Scientist: The site on acetolactate synthase isozyme 2 small subunit combines an exposed strand edge, hydrophobic side chains and a helix bearing both charges. How can a 94-residue minibinder satisfy all three?

The target is MMQHQVNVSARFNPETLERVLRVVRHRGFHVCSMNMAAASDAQNINIELTVASPRSVDLLFSQLNKLVDVAHVAICQSTTTSQQIRA

The starting binder is SLSEREIEIVKSKIRALIRYVAEEAEEAGEEEEESGSEMEVSPNEIIVHAPKALIERILEKLLDPFEELLKKSRETTLRLEVDERDGTLTITLQ

Predicted starting complex, target first:
Amino acid sequence: MMQHQVNVSARFNPETLERVLRVVRHRGFHVCSMNMAAASDAQNINIELTVASPRSVDLLFSQLNKLVDVAHVAICQSTTTSQQIRA
Amino acid sequence: SLSEREIEIVKSKIRALIRYVAEEAEEAGEEEEESGSEMEVSPNEIIVHAPKALIERILEKLLDPFEELLKKSRETTLRLEVDERDGTLTITLQ
């Protein structure tokens, strides 16, 4: 199961989080954790999601960018066979 | 830094949200009498024990009780951690 960090900048509305999480769930991603904080002007919210799925994040990224309240999406993918083997 | 009053207001709103979500689940026939939702509260941490389906619904609406707090305390981060195996949602204010 791969984890991905997905960073979303969007309008600070309660409905924005609901829409983001609905897309995440619809695309088969599980939310492991989330950090949220108001942007400096408090008009936007920064949402950092850690999600898990065997699926590619490409469709998730595309769908999140289509949300009307979302201004920016960035994916920080960790695609390693990570079991701490790096040696 | 959050005041004790602000934290108590948020805790009250989270309790109301949990009840609302549980009532919706009962009306939909998804929950059978599980008073499984519990809430443990400390100064910086709220732990919610609930069935997986309720946790998912709570997550979608969780910004409602925190909106004013996050806008007012711009250095405050709301962190959430989900353990679906145990049915645990941990909410941390940093």

Colleague: Initially, the binder's third strand pairs with the target backbone at C32, M34 and M36, while its second helix lies against target F12, P14, L17 and L21. All structures and binding outcomes here are computed, not measured.

Scientist: Take binder L to E at position 59 and R to M at 74. L59 grazes target L17 and L21; R74 rests against target S40 and A42.

Colleague: A large predicted loss, with no reliable binding pose. A charge beside those leucines may be costly, though either substitution could be responsible.

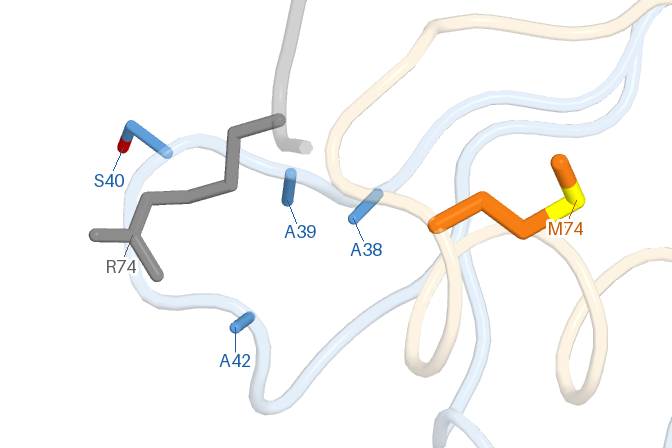
R to M at 74, overlaid on the earlier pose near target S40 and A42, with the old side chain gray, the new orange and target residues blue. Only one of the repeated predictions is pictured each time, with dashes for its possible hydrogen bonds; the text counts only contacts that most of the models share.

Scientist: What about E to I at 60 and L to N at 63? E60 touches target E18 and L21 and salt-bridges R25; L63 contacts target F12, P14, L17, M36 and I45.

Colleague: That ranks worse. I60 touches only target E18, and N63 hydrogen-bonds to the target's P14 backbone but covers less hydrophobic surface, probably a poor trade.

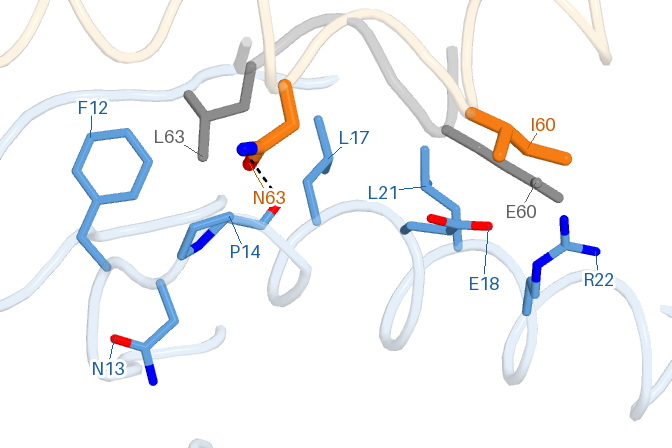
L to N at 63 and E to I at 60, near target P14, L17 and E18.

Scientist: Next come L to N at 54, L to A at 70, T to I at 77 and G to A at 87. Only L70 and T77 have steady partners, target F12 and N35 respectively.

Colleague: Predicted affinity decreases. A70 still meets F12, but I77 leaves N35, and binder L63 loses target M36. Looser packing may contribute.

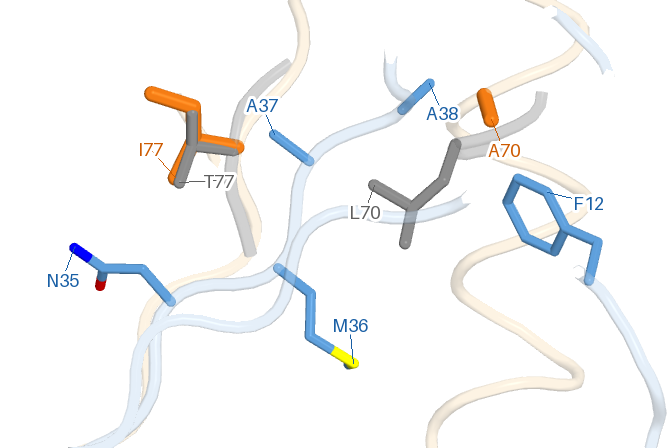
L to A at 70 and T to I at 77, near target F12 and N35.

Scientist: And L to M at 59, beside target L17 and L21, with F to Y at 66, which has no steady contact?

Colleague: A predicted gain, making this the working design. M59 reaches target V31, perhaps through its flexibility. Y66 has no steady partner here, but neither substitution is isolated.

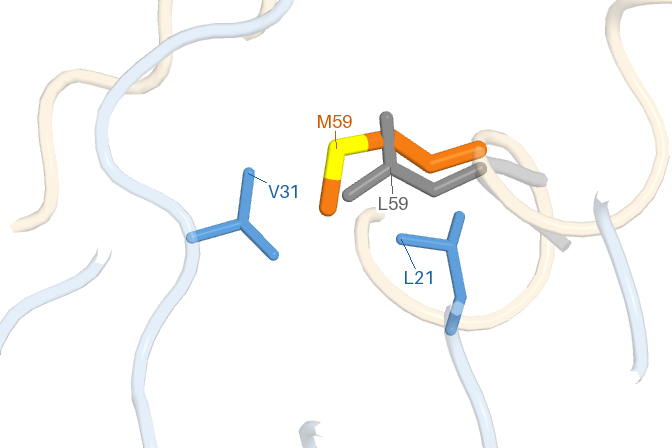
L to M at 59, with target L21 and V31.

Scientist: Consider R to G at 74 and R to H at 79. R74 hydrogen-bonds to the target's S40 backbone, and R79 to target N35.

Colleague: They are predicted to be neutral, and aren't kept. H79 preserves its bond, while G74 merely brushes target A38, suggesting R74 is dispensable here.

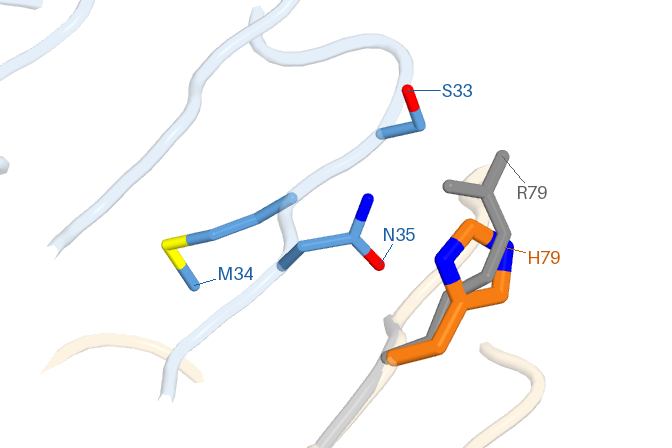
R to H at 79, beside target N35.

Scientist: What of K to R at both 52 and 71? K52 skims target H30, and K71 lies against target F12.

Colleague: The ranking hardly moves, so the lysines stay. R71 adds hydrogen bonds to the target backbone at F12 and A42, possibly offset by binder E67 leaving F12.

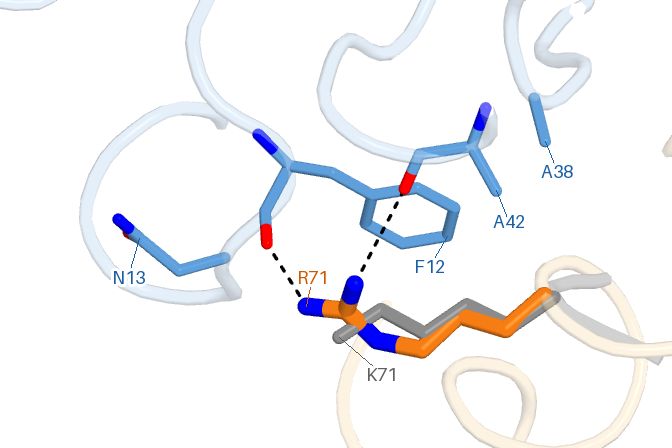
K to R at 71, near target F12 and A42.

Scientist: Now E to G at 34, L to S at 62, L to A at 63 and L to F at 80. Binder E34 has no steady contact, L62 grazes target L17, L63 covers the patch around target P14, and L80 pairs with target M34.

Colleague: This candidate is expected to be a stronger binder and becomes the working design. A63 retains target P14 and L17, S62 makes only glancing contacts, and F80 holds M34. Smaller helix residues may let the helix settle beside the larger ring, though the credit can't be divided.

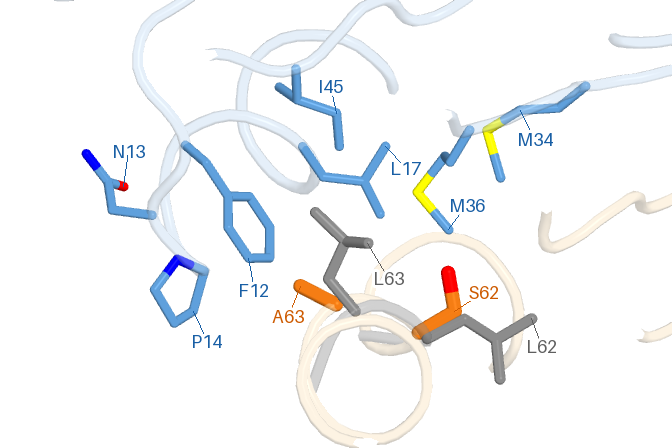
L to A at 63 and L to S at 62, near target P14, L17 and M36.

Scientist: Then K to R at 72, without a steady partner, and R to N at 79, now resting on target N35?

Colleague: Predicted affinity increases, and both carry forward. N79 hydrogen-bonds to N35, while binder R74 bonds to the target's A39 backbone and T77 meets target A37. R72 makes no steady contact, so a better-seated strand is a plausible explanation.

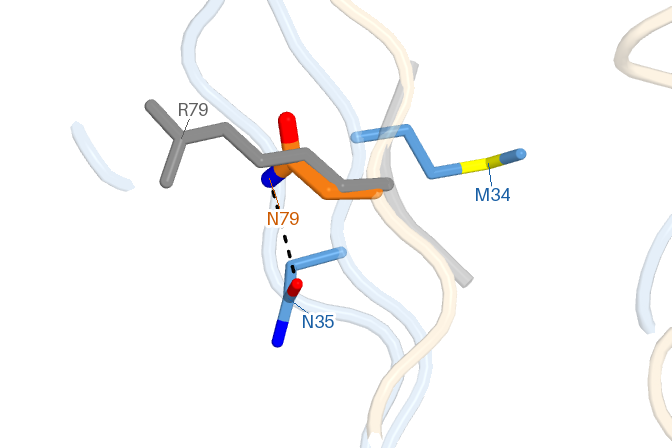
R to N at 79, beside target M34 and N35.

Scientist: Suppose S to R at 62 and F to I at 80. S62 lightly touches target L17, M34 and M36; F80 lies against both methionines.

Colleague: It ranks far worse, and no pose is trustworthy. Arginine may crowd that hydrophobic patch, while isoleucine lacks the ring's reach.

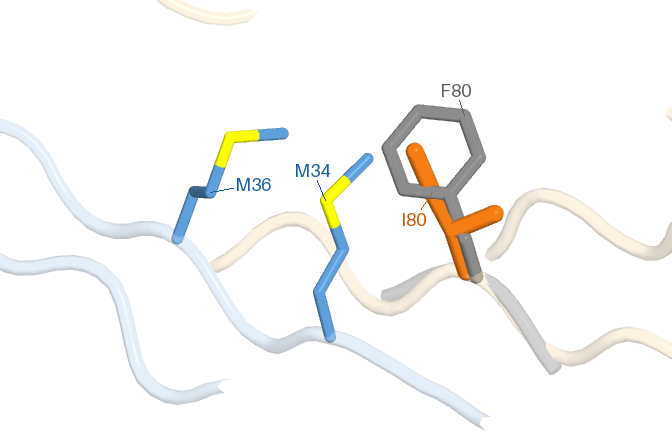
F to I at 80, with target M34 and M36.

Scientist: How about M to L at 59, S to L at 62, N to R at 79 and F to L at 80? M59 contacts target V31 and M34, N79 bonds to N35, and S62 and F80 sit as before.

Colleague: A predicted loss. R79 keeps its bond and L62 adds little, but L59 loses target M34 and L80 loses M36. Poorer methionine coverage may explain it.

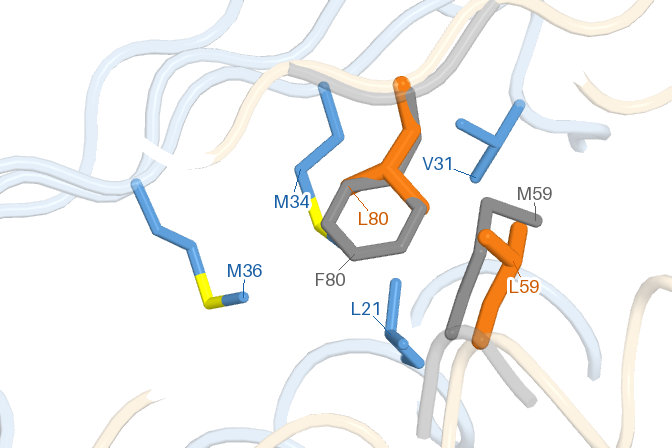
F to L at 80 and M to L at 59, near target V31, M34 and M36.

Scientist: Try E to H at 60, A to G at 63, L to V at 78 and E to L at 84. On the target, E60 salt-bridges R22 and R25, A63 touches F12 and P14, L78 pairs with M36, and E84 meets H30.

Colleague: These are predicted to be strongly deleterious. The pose shifts: V78 stays paired, but H60 forms no salt bridge, and G63 and L84 scarcely reach the target. Glycine may also destabilize the helix.

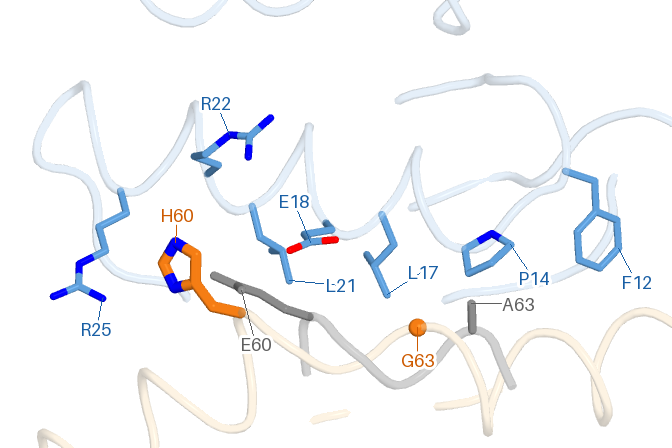
E to H at 60 and A to G at 63, near target P14, R22 and R25.

Scientist: Next, L to A at 70, R to S at 74, F to L at 80 and V to L at 82. Their target partners are F12, A38 and A39, the two methionines, and C32, respectively.

Colleague: Predicted affinity decreases sharply. A70 keeps F12, but S74 disengages, L80 loses M36, and L82 retains only its backbone bond. Strand pairing alone seems insufficient.

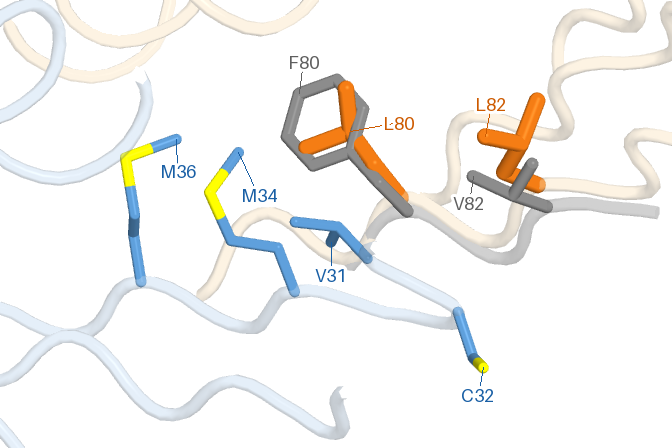
F to L at 80 and V to L at 82, near target C32, M34 and M36.

Scientist: And just E to I at 60 with V to L at 82, starting from the arginine salt bridges and the C32 pairing?

Colleague: Expect a much weaker binder. L82 keeps its contacts, while I60 touches target E18 and L21 but cannot form salt bridges. Binder K61 also loses its bridge to E18. That points toward charge pairing, although binder E56 picks up target R25.

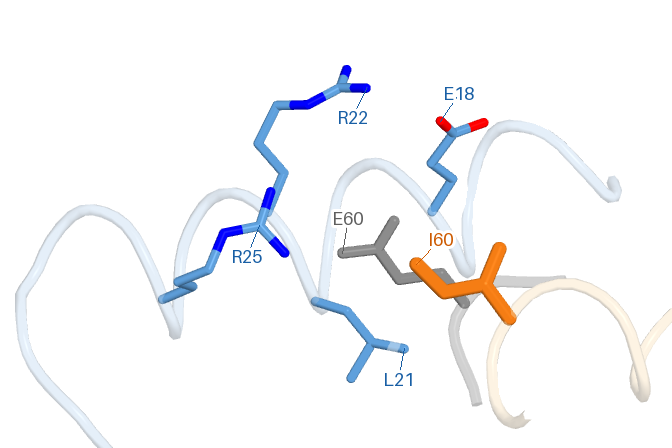
E to I at 60, among target E18, L21, R22 and R25.

Scientist: What about A to V at 63, against target F12 and P14, and T to L at 77, bonded to target N35?

Colleague: The candidate ranks worse. V63 adds target N13 and L17, but L77 cannot keep the hydrogen bond. That loss, or valine's poor fit in a helix, may outweigh the extra contact.

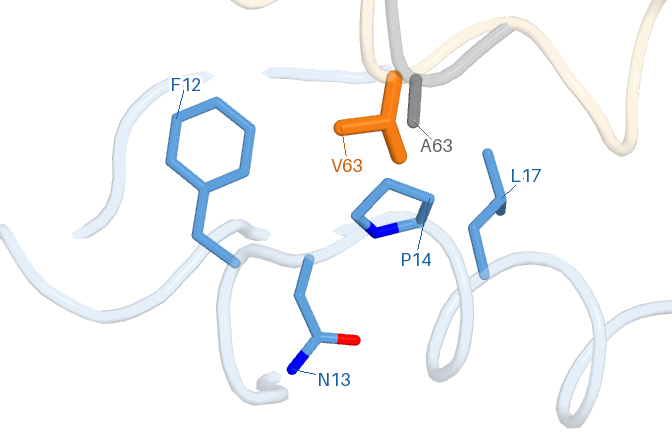
A to V at 63, near target F12, N13, P14 and L17.

Scientist: Take M to L at 59, on target V31 and M34, with E to D at 60, bridging target R22 and R25.

Colleague: No appreciable change is predicted, and the working design stands. L59 keeps both contacts this time, and D60 retains R25. Preserving hydrophobicity and negative charge apparently suffices.

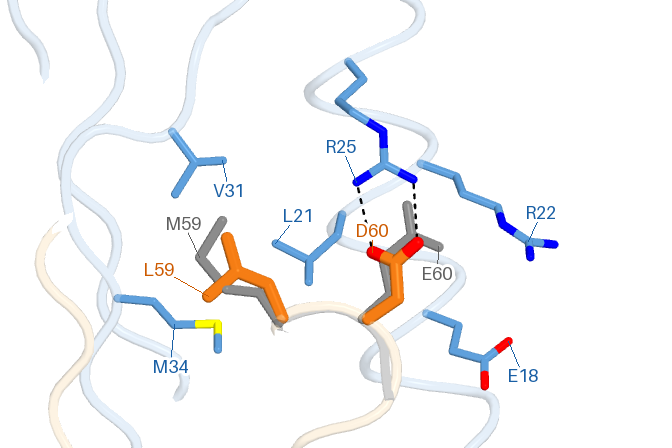
E to D at 60 and M to L at 59, near target R25, V31 and M34.

Scientist: Now K to E at 61 and R to S at 74. K61 salt-bridges target E18; R74 holds target A38 and A39.

Colleague: A large predicted loss. E61 loses contact and S74 only brushes A38. Since glycine was tolerated at 74 in an earlier design, I suspect the charge reversal near E18.

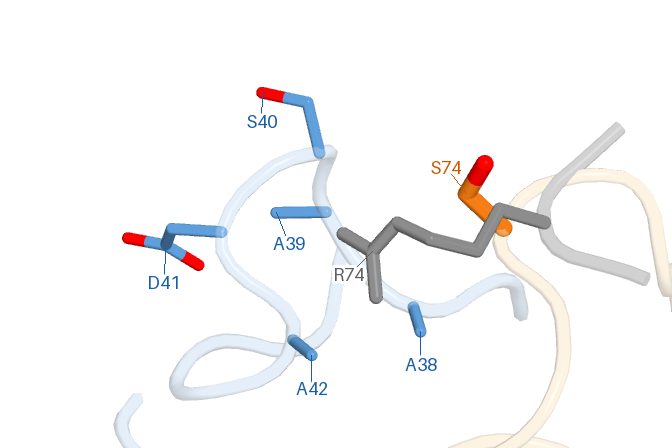
R to S at 74, beside target A38 and A39.

Scientist: Consider R to E at 57, Y to T at 66, T to V at 77 and V to I at 82. R57 has no steady partner, but Y66 now contacts target F12, M36, A37 and I45 and bonds to the A38 backbone. T77 and V82 hold target N35 and C32.

Colleague: It ranks far worse, with no dependable pose. Threonine probably cannot fill the tyrosine's space, though the other substitutions may contribute.

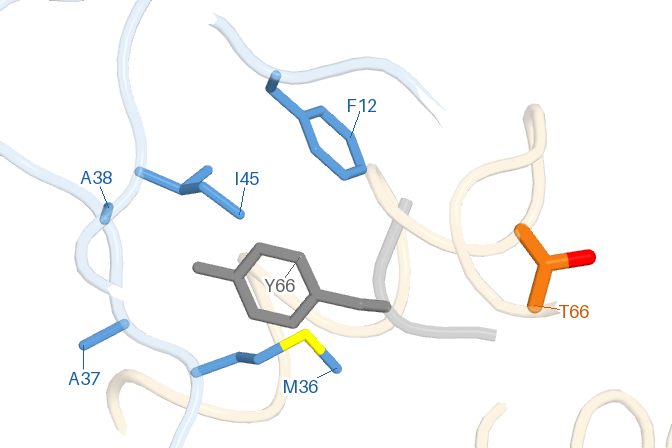
Y to T at 66, overlaid on the earlier pose near target F12, M36 and I45.

Scientist: And R to M at 57, without steady contact, plus E to R at 84, against target H30?

Colleague: Predicted affinity decreases steeply. M57 grazes target R25 and R84 still meets H30, while binder K52 loses its H30 bond and A63 leaves target F12 and P14. The contacts don't clearly explain so large a drop.

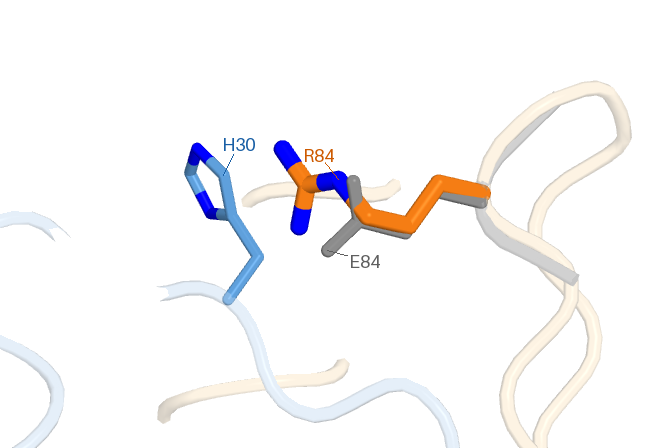
E to R at 84, beside target H30.

Scientist: Which design comes out best overall?

Colleague: The one carrying G34, M59, S62, A63, Y66, R72, N79 and F80. It ranks far better than the start, with a confidently predicted interface.

Its sequence is SLSEREIEIVKSKIRALIRYVAEEAEEAGEEEEGSGSEMEVSPNEIIVHAPKALIERIMEKSADPYEELLKRSRETTLNFEVDERDGTLTITLQ

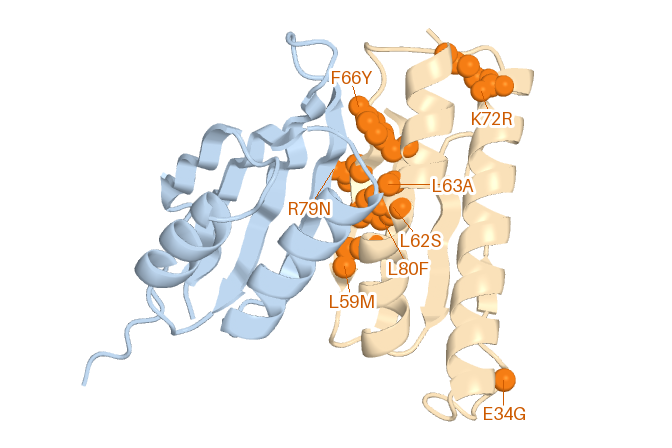
The final complex, target pale blue and binder pale orange, with side chains that differ from the start as orange spheres.

Scientist: So what does this target want?

Colleague: The predictions favor binder positions 78, 80 and 82 pairing with the target strand, and polar T77 and N79 beside target N35. They favor aromatics at 66 and 80 over the target's hydrophobic patch, methionine or leucine at 59, and small residues at 62 and 63. An acid at 60 suits target R22 and R25, and lysine at 61 suits target E18. Most substitutions came in groups, so these preferences are inferences. The predictions argue against charges at 59 or 62, glycine at 63, shrinking either aromatic, and giving up those salt bridges.